The target is SecA, the preprotein translocase subunit, from Bacillales; the sequence used here may represent a single domain.

Target sequence: MFAVHFYENKSIVLTQALRNIPSVDEDLKIKGRKGKVTRVEQIEENIFHVHVEFEKIVEKNLASAKDLSKKRRR

Its binding site consists mostly of β-strands and adjoining loops. A 90-residue minibinder meets this surface with its first and third helices and its C-terminal tail.

Starting binder: SNMTEEEILREYRTLLKILRYMKREYKRRGKSKRNRRIVRKLERLIRMMETNPEEYLTEEGLDRIIRRIPEAVADPDEEENAEYYFYEKV

Predicted starting complex, target first:
Amino acid sequence: MFAVHFYENKSIVLTQALRNIPSVDEDLKIKGRKGKVTRVEQIEENIFHVHVEFEKIVEKNLASAKDLSKKRRR
Amino acid sequence: SNMTEEEILREYRTLLKILRYMKREYKRRGKSKRNRRIVRKLERLIRMMETNPEEYLTEEGLDRIIRRIPEAVADPDEEENAEYYFYEKV
Repeated sequence: MFAVHFYENKSIVLTQALRNIPSVDEDLKIKGRKGKVTRVEQIEENIFHVHVEFEKIVEKNLASAKDLSKKRRR
Repeated sequence: SNMTEEEILREYRTLLKILRYMKREYKRRGKSKRNRRIVRKLERLIRMMETNPEEYLTEEGLDRIIRRIPEAVADPDEEENAEYYFYEKV
């Protein structure tokens, strides 16, 4: 049983207790965001930091938002 | 169940240690209203386990506490979307 802080850069995005620690390169989803584990650090016997790089969905969502809002700005 | 009584007791003790660690961390990160609320929720989980050992010295009881941890630390506007509180293998 381990305490796990999931990090995006220097910010915690999730805190959870887990029986199994994610592996480096594992694909995962947190709060609807897809990401990949880039680094796993054991801080203490029962404490881990798991670093995640999330997919950039902003450009795709921005293009969709532009399309939807065009009828207001034409 | 795949867990022995010895394994359950070990997990119970470790989970209490983890909850106490998390409480200290959120206290250390600042005395905001948010962090105080998180600390109170974590204290409640600890108290539930300590005052109801028959319920929480079981695999099912431990699983319930585990699921409540990300809810306790979530922002208030996230509490209605429980499926967003956990990591999921993809």

All structures and outcomes described here are computed predictions, with no experiment behind them. Each variant is compared with the parent sequence, the best design up to that point. Changes are always made in the binder, and target residues are identified as such.

## Positions 17 and 78

This variant has phenylalanine in place of Lys17, which hydrogen-bonds from the first helix to target Asn46, and tyrosine in place of Glu78, a loop residue salt-bridged to target Lys31. Our model suggests that the pair greatly hinders recognition. Phe17 rests against target Asn46 and Ile47, but Tyr78 finds no lasting partner. The new packing probably fails to repay the lost polar bonds.

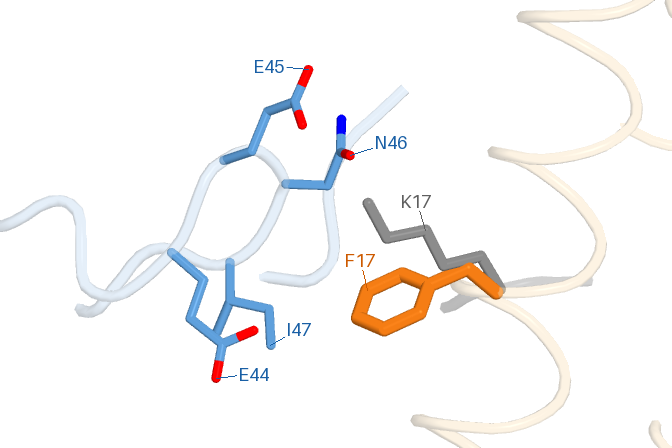
Phenylalanine (orange) in place of Lys17 (gray), with target Glu44, Glu45, Asn46 and Ile47 (blue). Dashes in these pictures mark polar contacts in a single prediction; the discussion ignores those that don't recur across predictions.

## Positions 69 and 86

Tryptophan stands in place of Ile69, which grazes target Thr15 to Ala17 from the third helix, and methionine in place of Phe86, a tail residue lying against target Gln16. Predicted affinity falls sharply. Trp69 hydrogen-bonds to the backbone of target Thr15 and Met86 keeps its partner, but binder Pro70 leaves target Gln16. The bulky indole may displace its helix.

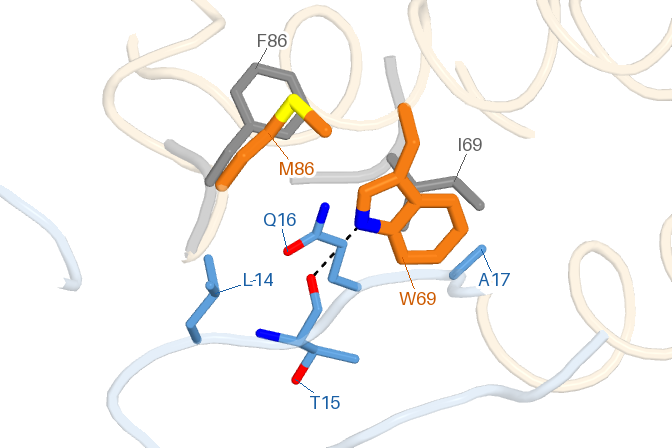
Tryptophan in place of Ile69 and methionine in place of Phe86, with target Leu14 to Ala17.

## Positions 17 and 73

Here glutamine is in place of Lys17, the partner of target Asn46, and serine in place of Val73, which touches target Thr15 from the third helix. In modelled binding, the variant is severely impaired. Both new residues only skim the target, suggesting that a hydrogen bond and a nonpolar contact go unreplaced.

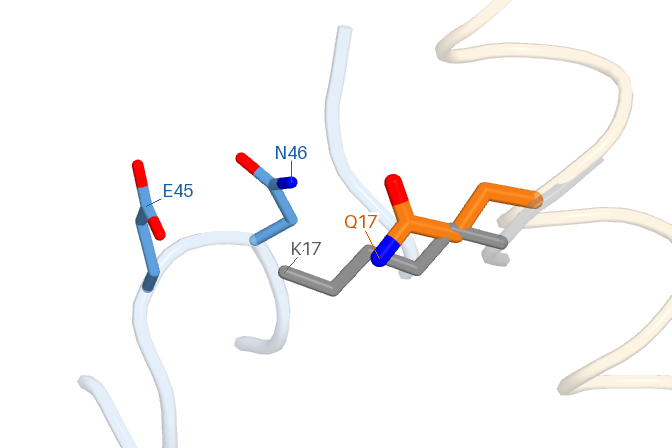
Glutamine in place of Lys17, with target Glu45 and Asn46.

## Position 69

Valine in place of Ile69 shortens a side chain that only brushes target Thr15 to Ala17. The change is expected to weaken binding. Val69 actually gains contact with target Gln16, so the contacts do not explain the result.

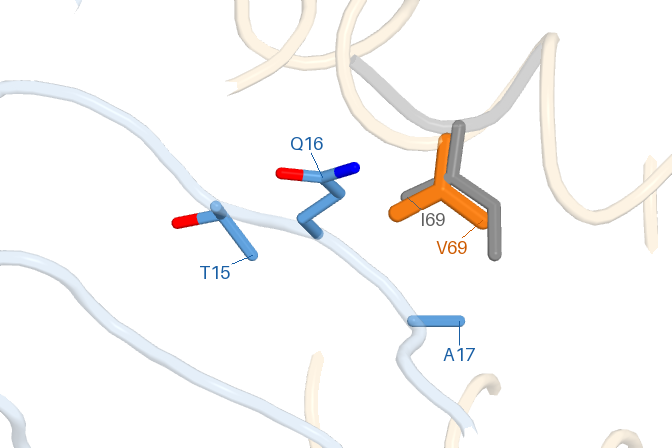
Valine in place of Ile69, with target Thr15, Gln16 and Ala17.

## Positions 11 and 89

Glycine is in place of Glu11, which touches target Met1 and salt-bridges to target Arg19, and aspartate in place of Lys89, which lies against target Glu26. Our model suggests that recognition suffers greatly. No reliable binding arrangement emerges, so explanations are tentative: glycine removes a charge and may loosen the first helix, while aspartate may repel target Glu26.

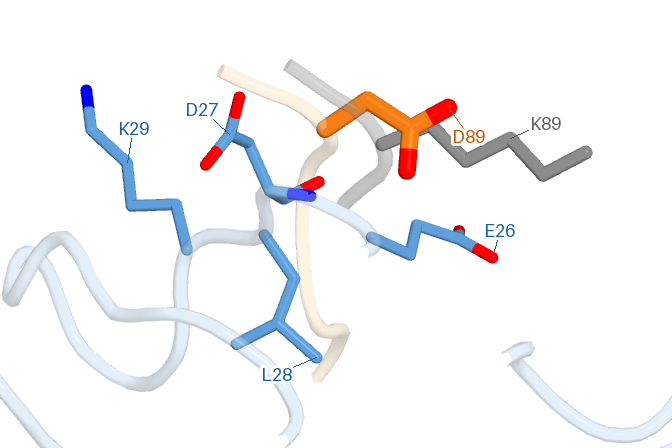
Aspartate in place of Lys89, overlaid on the parent's pose, with target Glu26 to Lys29.

## Position 78

Arginine in place of Glu78 reverses the charge paired with target Lys31. With this change, computed affinity falls. Arg78 makes no persistent target contact, consistent with an attraction giving way to repulsion between two positive groups.

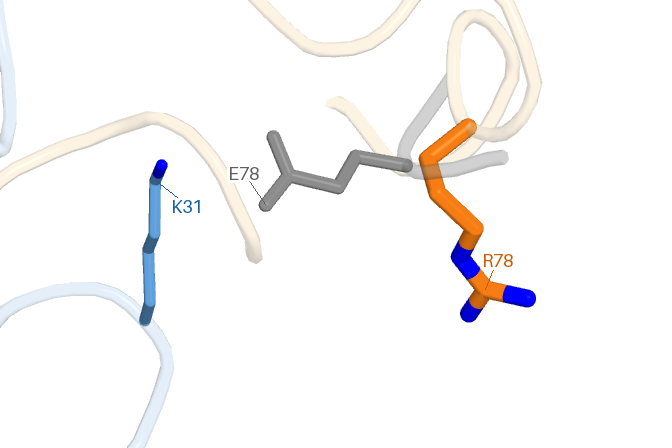
Arginine in place of Glu78, with target Lys31.

## Positions 84 and 88

The tail carries phenylalanine in place of Tyr84, which touches target Lys31, and lysine in place of Glu88, whose backbone pairs with that of target Lys29. Predicted binding is impaired. Phe84 gains a backbone hydrogen bond to target Lys31, but Lys88 disengages. A positive charge may sit poorly near these two target lysines.

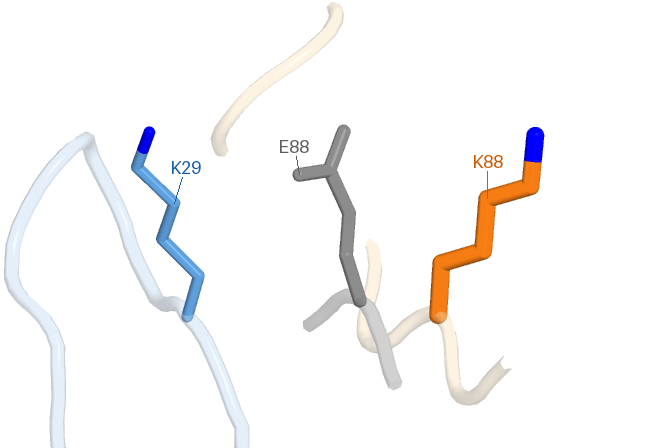
Lysine in place of Glu88, with target Lys29.

## Positions 31 and 66

Aspartate is in place of the binder's own Lys31, a loop residue without stable target contact, and methionine in place of Ile66, which meets target Met1 and Ala17 from the third helix. Together they are expected to improve binding, and both enter the parent sequence. Met66 keeps those contacts and reaches target Arg19, plausibly through its longer, flexible chain, while binder Glu25 takes over from Tyr21 in bonding to target His5. Asp31 remains unengaged, though its contribution cannot be excluded.

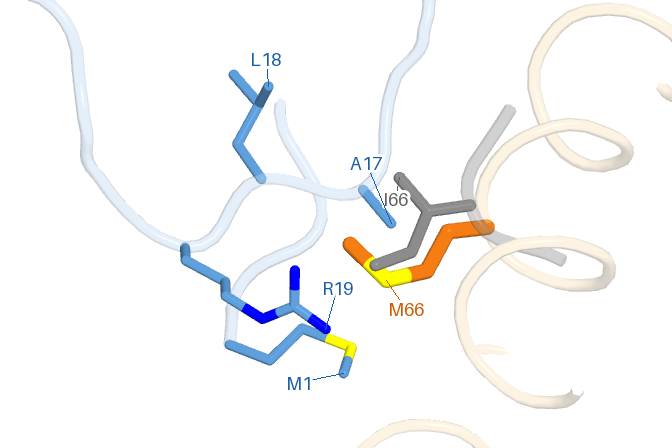
Methionine in place of Ile66, with target Met1, Ala17, Leu18 and Arg19.

## Positions 14 and 17

The first helix receives tryptophan in place of Thr14, which touches target Met1 and Asn46, and glutamine in place of Lys17, now bonded to target Glu45 and Asn46. Modelled affinity drops steeply. Trp14 reaches target Phe2 and hydrogen-bonds to the backbone of target Met1, while Gln17 keeps only the bond to target Asn46. Crowding or the lost salt bridge may outweigh the gains.

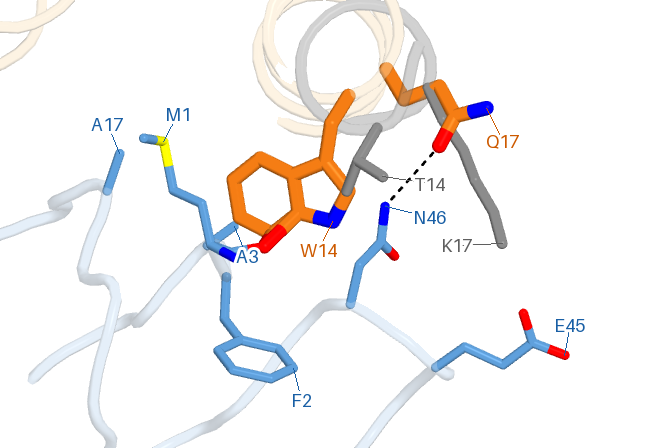
Tryptophan in place of Thr14 and glutamine in place of Lys17, with target Met1, Phe2, Glu45 and Asn46.

## Positions 66 and 88

Leucine is in place of Met66, which contacts target Met1, Ala17 and Arg19, and glutamine in place of Glu88, the backbone partner of target Lys29. In predicted binding, this variant is impaired. Both positions retain their contacts, leaving no local explanation, although binder Lys17 loses its salt bridge to target Glu45.

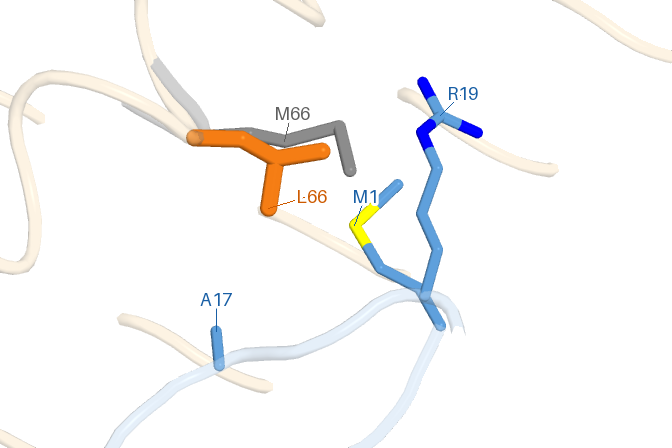
Leucine in place of Met66, with the parent overlaid on the new pose beside target Met1, Ala17 and Arg19.

## Positions 18 and 86

Methionine is in place of Ile18, which covers target Met1 to Ala3 and Asn46 from the first helix, and alanine in place of Phe86, the neighbour of target Gln16. The pair is expected to weaken binding considerably. Met18 keeps most of those contacts, whereas Ala86 hardly reaches the target. Loss of the aromatic ring is a plausible cause, though not an isolated one.

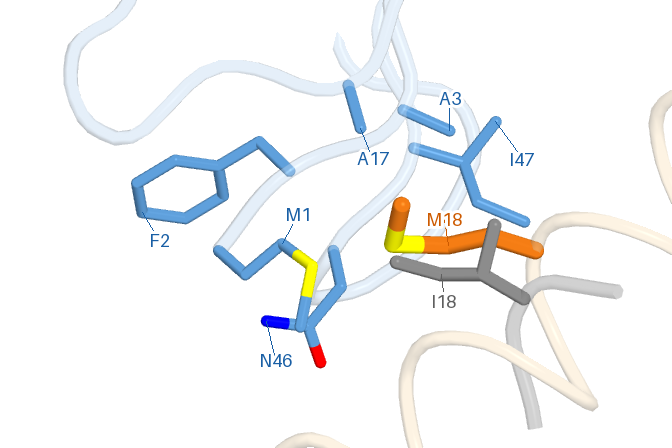
Methionine in place of Ile18, with target Met1 to Ala3, Ala17 and Asn46.

## Positions 86 and 90

Histidine stands in place of both Phe86, beside target Gln16, and Val90, which lies along target Asp27 to Lys29 and shares a backbone bond with the former. Our model suggests that this hinders recognition. Both histidines make only glancing contact and the backbone bond disappears, perhaps because valine better suits an extended, strand-like tail.

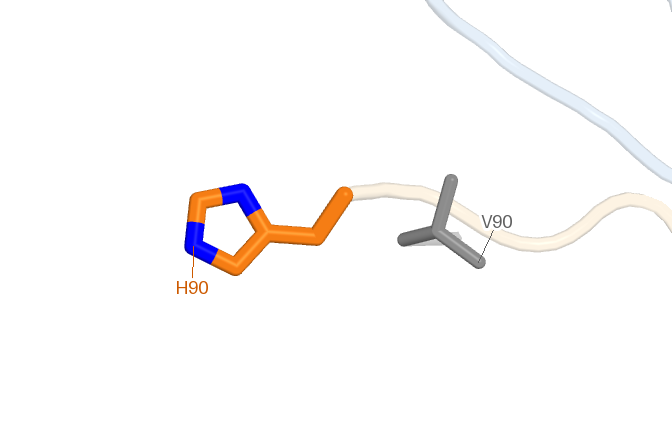
Histidine in place of Val90, with the parent overlaid on the new pose and no target residue near enough to draw.

## Positions 18 and 29

Alanine is in place of Ile18, seated on target Met1 to Ala3 and Asn46, and lysine in place of Arg29, which brushes target Tyr7 and Ile12. With both introduced, predicted affinity falls markedly. Ala18 retains only target Ala3, while the new lysine stays peripheral. Reduced hydrophobic coverage seems the likelier cause.

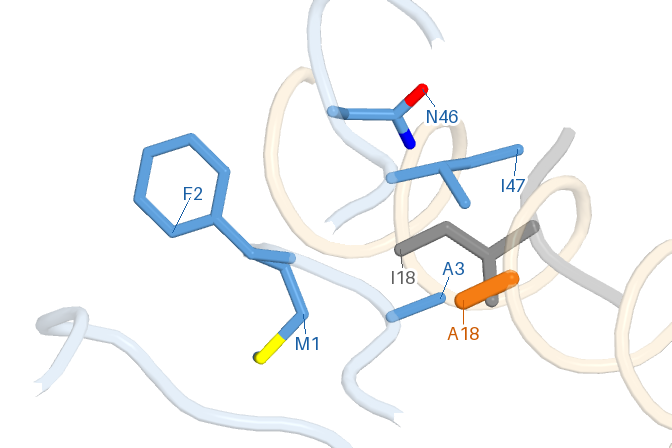
Alanine in place of Ile18, with target Met1 to Ala3, Asn46 and Ile47.

## Position 22

Phenylalanine in place of Met22 alters a first-helix residue that touches only target Thr15. Modelled binding is improved, and the change joins the parent sequence. Phe22 spans target Ala3, His5, Thr15 and Gln16, and binder Tyr26 gains a hydrogen bond to target Thr15. The broad, rigid ring probably covers these strands more fully than methionine can.

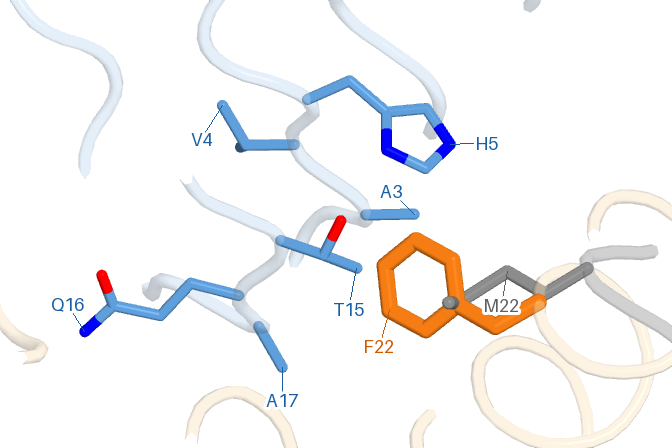
Phenylalanine in place of Met22, with target Ala3, His5, Thr15 and Gln16.

## Positions 18 and 22

Leucine is in place of Ile18, now against target Met1 to Ala3 and Ala17, and glycine in place of Phe22, which bridges the strands bearing target His5 and Thr15. These changes are expected to weaken binding greatly. Leu18 remains well engaged, but Gly22 scarcely reaches target His5. Glycine likely leaves a gap and may destabilise the helix.

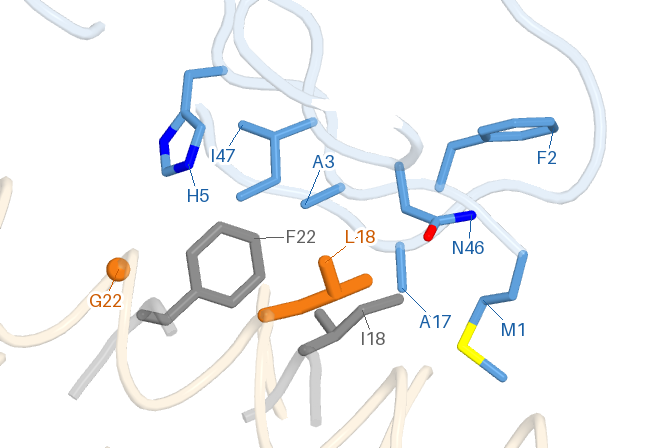
Leucine in place of Ile18 and glycine in place of Phe22, with target Met1 to Ala3, His5 and Ala17.

## Positions 11 and 22

Asparagine is in place of Glu11, which touches target Met1 and pairs with target Arg19, and methionine in place of Phe22, which spans target Ala3, His5, Thr15 and Gln16. Our model suggests that recognition is strongly hindered. Asn11 keeps only target Met1, and Met22 only target Ala3 and Thr15. The missing salt bridge probably compounds the thinner packing.

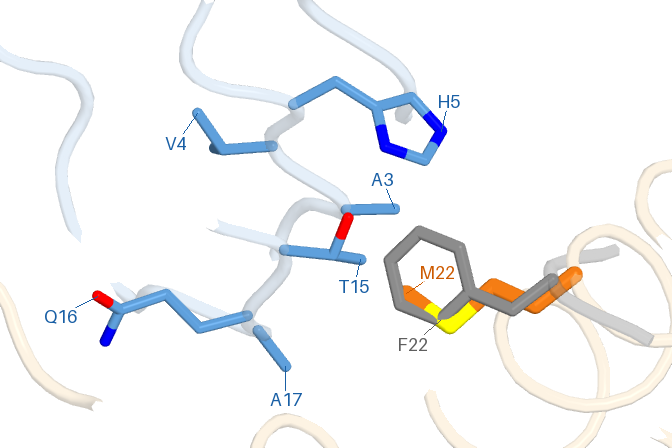
Methionine in place of Phe22, with target Ala3, His5, Thr15 and Gln16.

## Positions 15 and 86

Histidine is in place of Leu15, a first-helix neighbour of target Met1, and leucine in place of Phe86, which rests on target Gln16. Computed affinity declines. His15 keeps its partner, Leu86 shifts to target Leu18, and binder Glu11 loses its salt bridge. A polar ring beside target Met1 may disturb that region, though either change could be responsible.

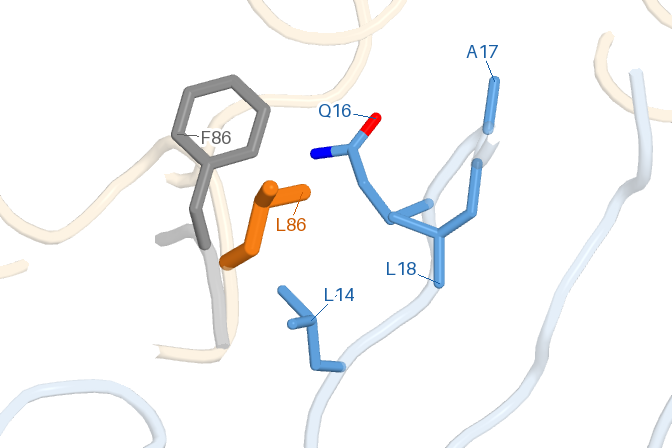
Leucine in place of Phe86, with target Leu14, Gln16, Ala17 and Leu18.

## Positions 9 and 22

Glutamate is in place of Leu9, a first-helix residue without sustained target contact, and methionine in place of Phe22, which covers target Ala3, His5, Thr15 and Gln16. Predicted binding is impaired. Glu9 stays unengaged, Met22 merely grazes target Thr15, and binder Tyr26 loses its hydrogen bond there. This again fits a preference for the ring, although Glu9 may act indirectly.

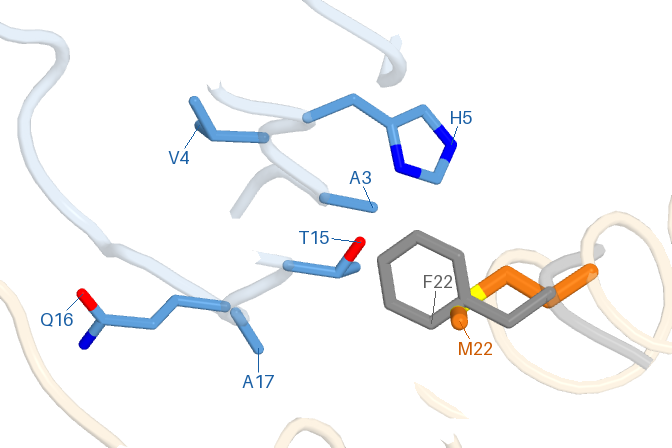
Methionine in place of Phe22, with target Ala3 to His5 and Thr15 to Ala17.

## The resulting design

The best design overall carries phenylalanine in place of Met22, aspartate in place of Lys31 and methionine in place of Ile66. It is predicted to bind better than the starting sequence, with a confidently modelled interface.

Final binder: SNMTEEEILREYRTLLKILRYFKREYKRRGDSKRNRRIVRKLERLIRMMETNPEEYLTEEGLDRIMRRIPEAVADPDEEENAEYYFYEKV

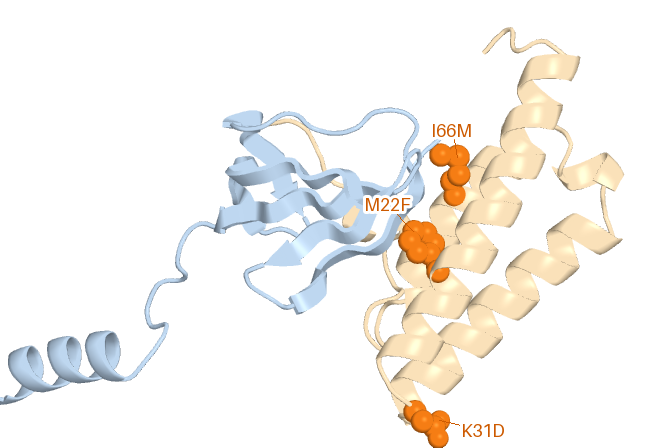
The final complex, with the target pale blue, the binder pale orange and the changed side chains as orange spheres.

The predictions favor a binder that covers the target's strands with substantial nonpolar side chains: isoleucine at 18 over target Met1 to Ala3, and phenylalanine at 22 between target His5 and Thr15. Methionine at 66 also appears suitable, although its benefit is seen only alongside Asp31. Next to this patch, the binder's acidic Glu11 and Asp63 pair with target Arg19.

In the tail, the models favor retaining phenylalanine at 86, along with Glu88 and Val90, whose backbones pair with target Lys29 and Asp27. Binder Tyr87 lies among target Phe6, Leu18, Pro22, Leu28 and Ile30, but no variant tests it. The predictions argue against valine at 69 and arginine at 78. Less directly, from paired changes, they also discourage tiny side chains at 18, 22 or 86, tryptophan at 14 or 69, loss of charge at 11 or 17, and charge reversals at 88 or 89.